Engineer: The target is a PGG domain-containing protein from Pentapetalae, possibly a single domain of it: MHWASKRDFGSIFETTDNIPFVDTPLHIAAAAGSTDFALEMMNLKPSFGRKLNADGLSPLHLALRNRHFETVRQLISFDKELIRVKGRQSYTAFHYAALRNEFDCLAEFLCACPAAIEDRTIRGETALQIAVKRSNSETSEVLLGWMRRTHRRKILNWTDNEGNTVLHIAVFTLQPQACYLSILLFSY

The starting design is a 94-residue minibinder: NELIDNVRELEKYVDKLVKEKEFAKAVQALLIIIKFFEIFVEDVEDELKKAGGDDKDLKKELKDLKEAKEEMEKKLKKVIKKFKKQMAKEDKDN

How does it sit?

Analyst: All the structures and binding outcomes here are computed, not measured. The binder's first helix lays L10 and Y13 against target V171 and F172. Its second runs from target P176 past L167 and L156 to R148 and R153, where it forms salt bridges. Its third meets target L181, L185 and Y188.

Engineer: The first round swaps binder E to M at position 42, D to L at 43, E to L at 47 and L to F at 76. The acids pair with target R148 and R153, while the leucine touches Y188. Would this be a stronger or weaker candidate?

Analyst: Far weaker, the predictions say. The replacements still touch the target, but their salt bridges go, as does a hydrogen bond to target H151. Binder D46 picks up target R148, probably too little compensation on this positively charged patch.

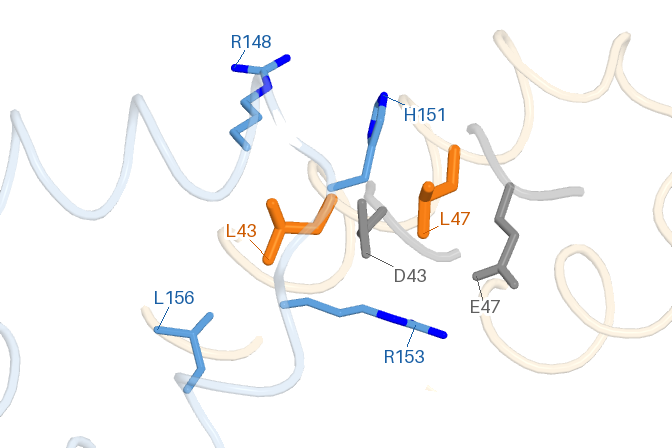
D to L at 43 and E to L at 47, old side chains gray and new orange, with target R148, H151 and R153 in blue. These views use one predicted model apiece and draw its polar contacts as dashes; only those that persist from model to model count as bonds in the text.

Engineer: Next are F to I at position 36, which touches target L156, V166 and L167, and I to K at 39, which touches R148. Should this bind worse than the start?

Analyst: Yes, it is predicted to be far worse, with no reliable placement on the target. Isoleucine may underfill the hydrophobic patch, and lysine may repel target R148.

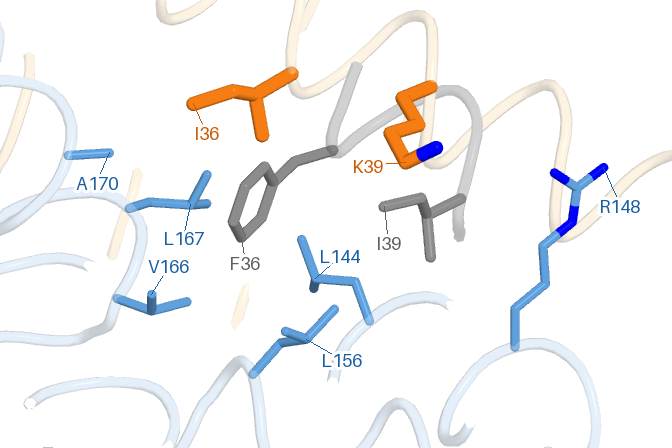
F to I at 36 and I to K at 39, with target R148, L156, V166 and L167.

Engineer: Should I prioritize K to M at position 25 with L to K at 31? The old residues touch target P176 and L184, respectively.

Analyst: Yes, predicted binding rises, making this the best design so far. M25 reaches target L174, P176 and C179, while K31 has no stable partner. Binder A24 and V27 gain contacts along target C179, Y180 and I183. Methionine plausibly suits this nonpolar surface, though neither swap is isolated.

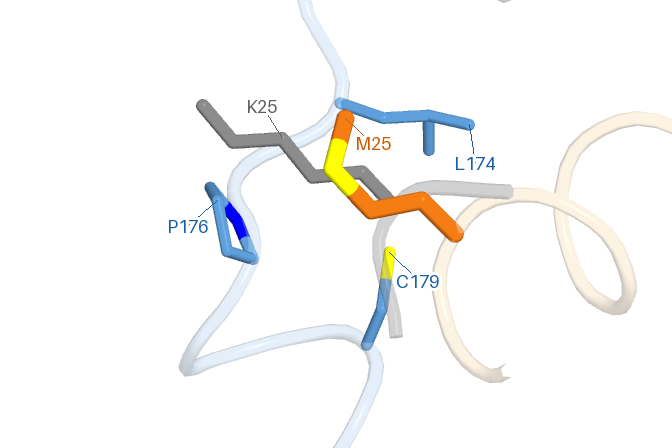
K to M at 25, with target L174, P176 and C179.

Engineer: Carrying both forward, does F to R at position 40 with D to P at 43 improve or worsen binding? F40 touches target R153, L156 and N157, and D43 bonds to target H151 and R153.

Analyst: It worsens predicted binding greatly, and no convincing complex emerges. Proline probably disrupts the helix, while arginine brings positive charge toward target R153.

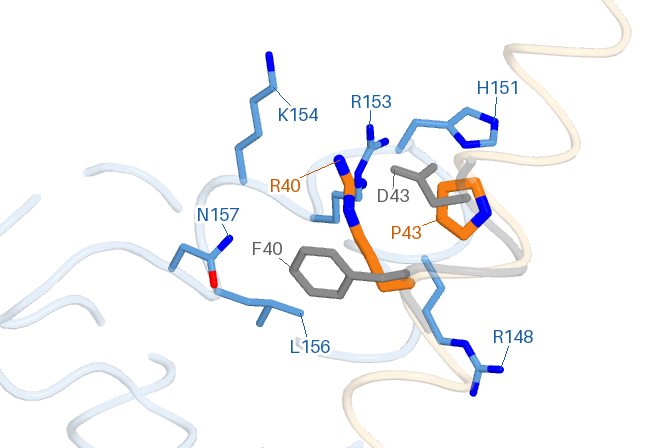
F to R at 40 and D to P at 43, overlaid on the earlier pose, with target H151, R153, L156 and N157.

Engineer: Would Y to V at position 13 with V to W at 44 be stronger or weaker? Y13 rests against target V171 and F172, and V44 grazes target R153.

Analyst: Much weaker, as modelled. V13 only skims those partners, W44 finds no lasting contact, and binder D43 loses target H151. Lost aromatic packing, added bulk or both could be responsible.

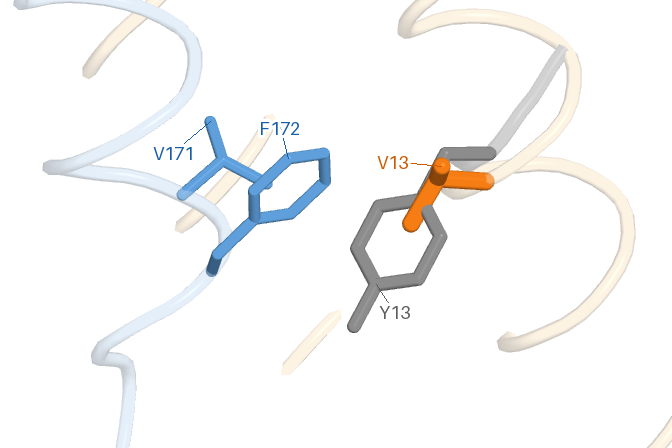
Y to V at 13, with target V171 and F172.

Engineer: Take L to T at position 10 and F to Y at 83. L10 contacts target L167, H168, V171 and F172, and F83 now contacts target Y180 and I183. Should this bind worse than the best design so far?

Analyst: Yes, worse by prediction. T10 keeps the same neighbours, but Y83 disengages. Both swaps add hydroxyls, which these largely nonpolar surfaces may accommodate poorly.

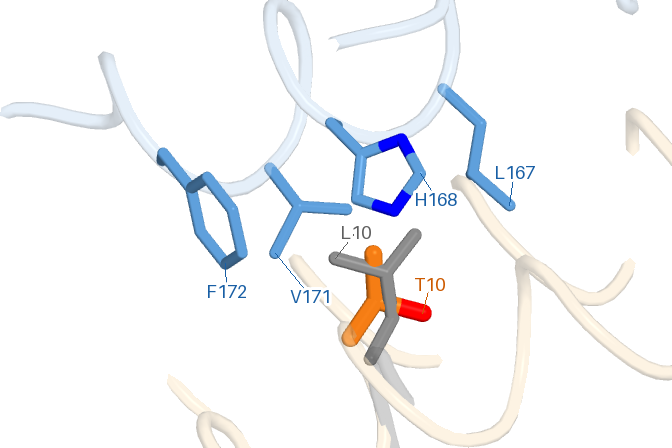
L to T at 10, with target L167, H168, V171 and F172.

Engineer: Should I prioritize M to L at position 25 with Q to L at 28? Both old residues touch target L174 and C179. The methionine also meets P176, and the glutamine hydrogen-bonds to S182.

Analyst: No, expected binding falls. L25 retains only target L174, and L28 keeps its packing without the hydrogen bond. Reach and polar pairing may matter more here than hydrophobicity.

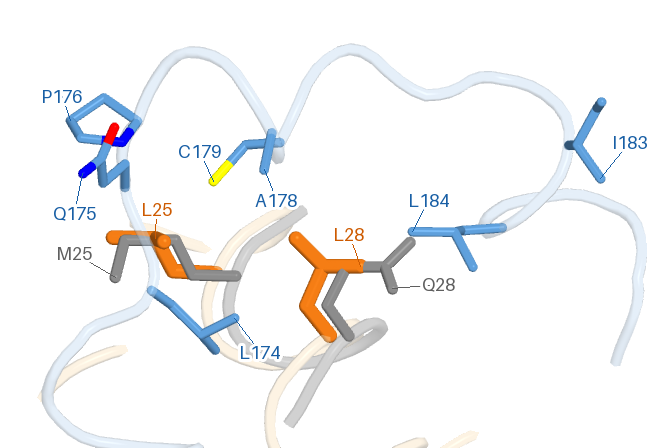
M to L at 25 and Q to L at 28, with target L174, P176 and C179.

Engineer: Does Y to H at position 13 with F to L at 83 help or hurt? The tyrosine covers target V171 and F172, the phenylalanine Y180 and I183.

Analyst: Neither; the prediction looks neutral, so the swaps are left behind. H13 keeps target F172 and L83 keeps target I183. A ring at 13 may preserve packing that valine cannot.

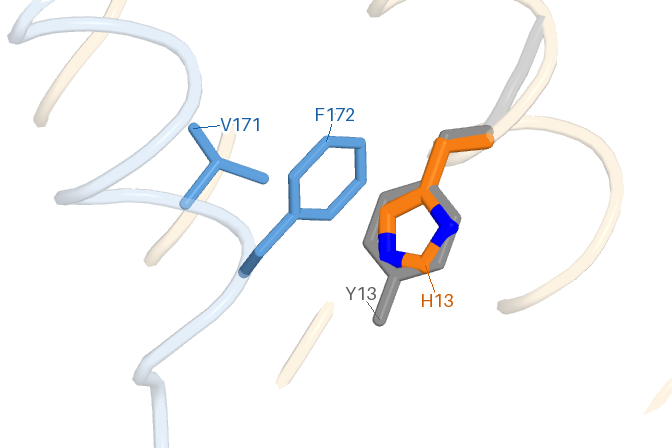
Y to H at 13, with target V171 and F172.

Engineer: This round has M to K at position 25, which touches target L174, P176 and C179, and K to L at 35, which has no regular partner. Stronger or weaker?

Analyst: Weaker, as computed. K25 holds only target L174, and L35 just brushes target L144 and R148. This again suggests that methionine's broader contact matters.

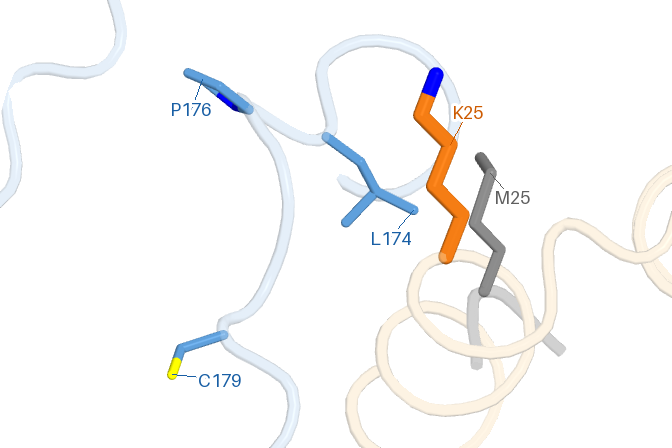
M to K at 25, with target L174, P176 and C179.

Engineer: Consider E to Y at position 9, L to I at 10, F to S at 40 and D to Y at 43. The first pair sits around target H168, the second around R153. Should binding be worse?

Analyst: Yes, far worse in the prediction, which cannot place the binder dependably. Losing F40's ring and D43's charge is a plausible cause, though the other swaps may contribute.

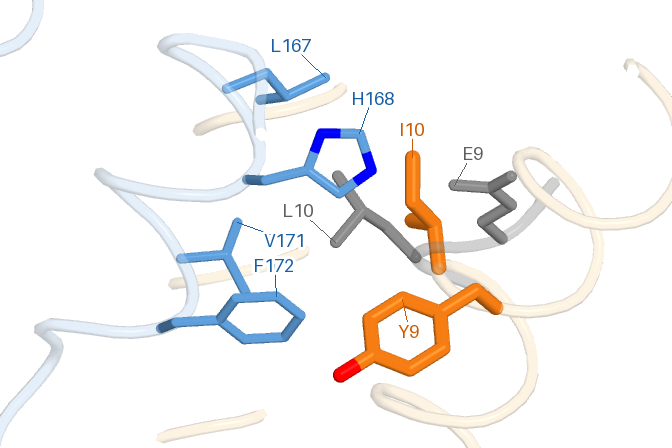
L to I at 10 and E to Y at 9, overlaid on the earlier pose, with target L167, H168, V171 and F172.

Engineer: Should I prioritize D to N at position 15, V to A at 27, I to T at 32 and K to E at 89? V27 touches target I183, I32 touches target A170 and L174, and the others lack consistent contacts.

Analyst: Yes, modelled binding rises, giving a new best design so far. A27 keeps target I183, T32 grazes target L167 and A170, and N15 and E89 remain unengaged. Binder A24, K31 and I33 gain target I183, F186 and L167, respectively. Smaller side chains may let the helix settle closer, but no single swap can be credited.

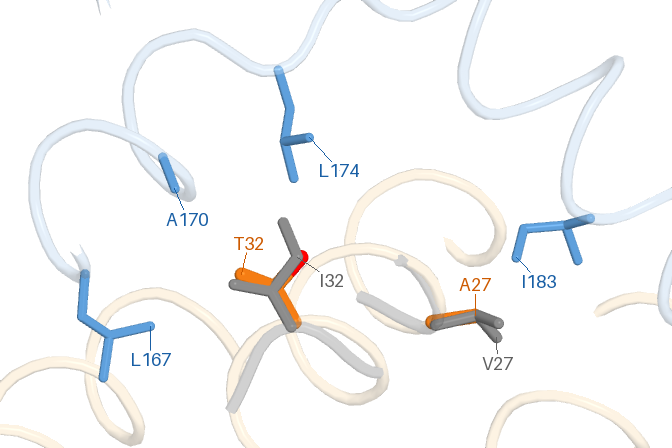
I to T at 32 and V to A at 27, with target L167, A170, L174 and I183.

Engineer: With those four kept, does L to Q at position 10 plus D to H at 46 improve or worsen binding? L10 contacts target L167, H168, V171 and F172, and D46 contacts target H151.

Analyst: It worsens predicted binding. Q10 and H46 hydrogen-bond to target H168 and H151, respectively, but the glutamine loses V171 and F172. Like threonine, it seems too polar to replace leucine.

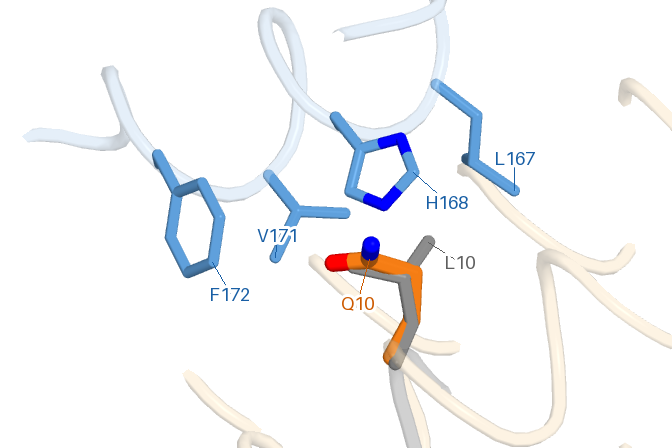
L to Q at 10, with target L167, H168, V171 and F172.

Engineer: Would L to F at position 3 with F to Y at 36 be stronger or weaker? L3 skims target N157 and L167, and F36 lies against target L156, V166 and L167.

Analyst: Neither; it is modelled as equivalent and isn't adopted. F3 settles against target L167, and Y36 keeps the old ring's partners, suggesting either aromatic residue fits.

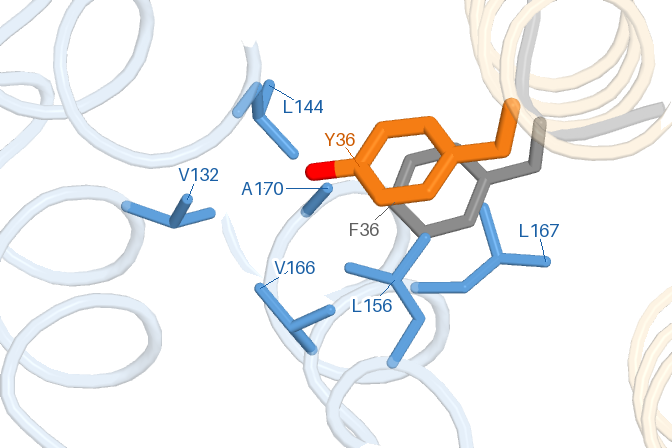
F to Y at 36, with target L156, V166 and L167.

Engineer: Now come E to D at position 2, L to I at 3, A to I at 27 and T to I at 32. E2 touches target N157 and A27 target I183, while the others make glancing contacts. Should this bind worse?

Analyst: Yes, it is expected to. D2 and I3 make only faint contact. I27 keeps target I183 and I32 regains target A170 and L174, yet binder A24, Q28 and K31 all lose interactions. Extra bulk may be propping the helix away.

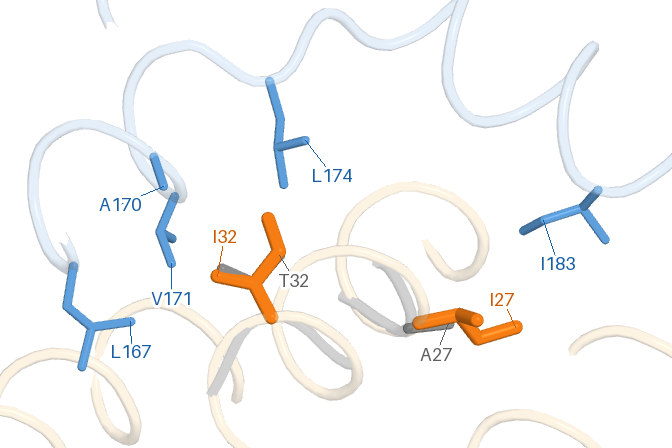
T to I at 32 and A to I at 27, with target A170, L174 and I183.

Engineer: Should I prioritize E to P at position 2 with E to L at 47? E2 touches target N157, and E47 pairs with target R153.

Analyst: There is no particular reason to, as computed binding is about unchanged. P2 keeps target N157, L47 moves to target H151, and binder D46 and K50 hydrogen-bond to that histidine. This salt bridge appears dispensable.

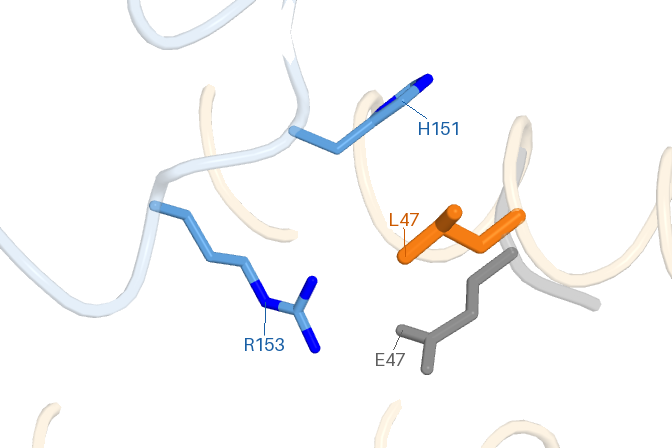
E to L at 47, with target H151 and R153.

Engineer: Does I to L at position 34 with K to L at 82 help or hurt? Neither old residue consistently touches the target.

Analyst: The prediction looks neutral, so the best design so far stands. Binder N6 gains a hydrogen bond to target N157, but both new leucines stay off the interface, probably explaining the lack of effect.

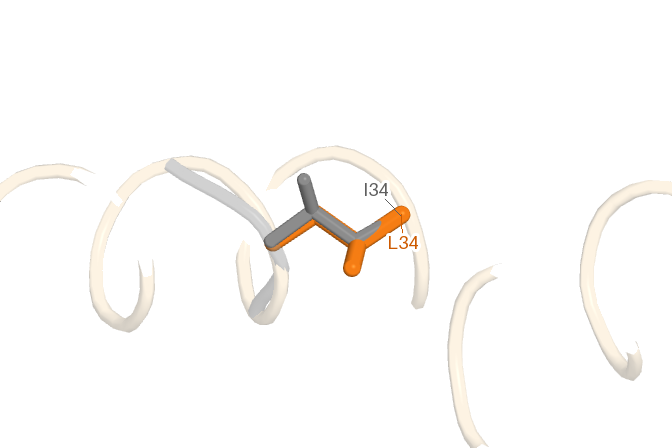
I to L at 34, with no target residue close enough to draw.

Engineer: Take T to I at position 32, I to E at 39, I to N at 80 and K to I at 84. T32 grazes target L167 and A170, and the others touch target R148, F186 and S187, respectively. Stronger or weaker?

Analyst: Far weaker, by prediction. I32 meets target A170, V171 and L174, and E39 forms a salt bridge with target R148. However, N80 and I84 disengage, and binder A24, A27 and K31 lose their hold on target I183 or F186. Those losses likely outweigh the gains.

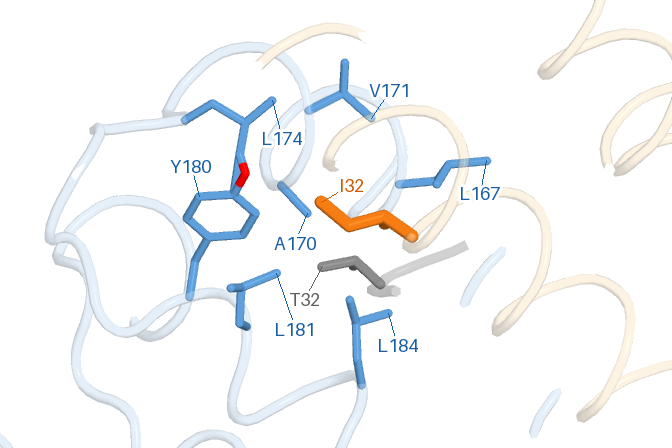
T to I at 32, with target A170, V171 and L174.

Engineer: Which design is best overall?

Analyst: The one from round eleven, predicted to bind far better than the start, with a confidently modelled interface. It carries N15, M25, A27, K31, T32 and E89: NELIDNVRELEKYVNKLVKEKEFAMAAQALKTIIKFFEIFVEDVEDELKKAGGDDKDLKKELKDLKEAKEEMEKKLKKVIKKFKKQMAEEDKDN

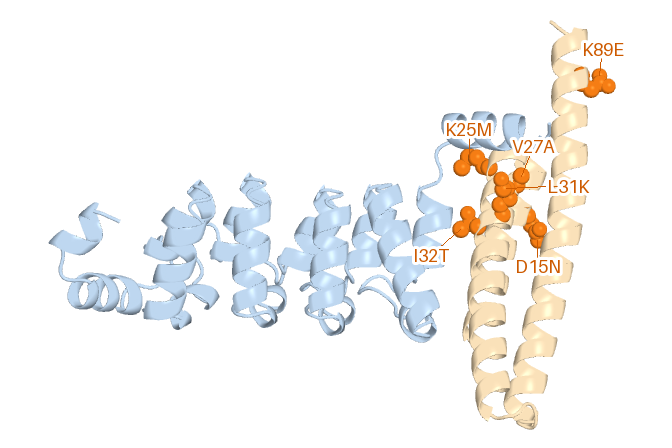
The whole final complex, target pale blue and binder pale orange, with side chains that differ from the start as orange spheres.

Engineer: What does this target want from a binder?

Analyst: The swaps come in groups, so individual preferences are inferred. Along the target's hydrophobic surface from L156 to F172, the predictions favor leucine at binder position 10 and rings at 13, 36 and 40. Around target L174 to I183, they favor methionine at 25, a hydrogen-bonding glutamine at 28 and small residues at 27 and 32, backed by nonpolar side chains at 80 and 83. Facing target R148 and R153, they favor acids at 42 and 43, while 47 is more tolerant.

They argue against polar residues at 10, proline within the second helix, new positive charge at 39 or 40, and bulk that gains local contact at the expense of the hold on target I183 and F186.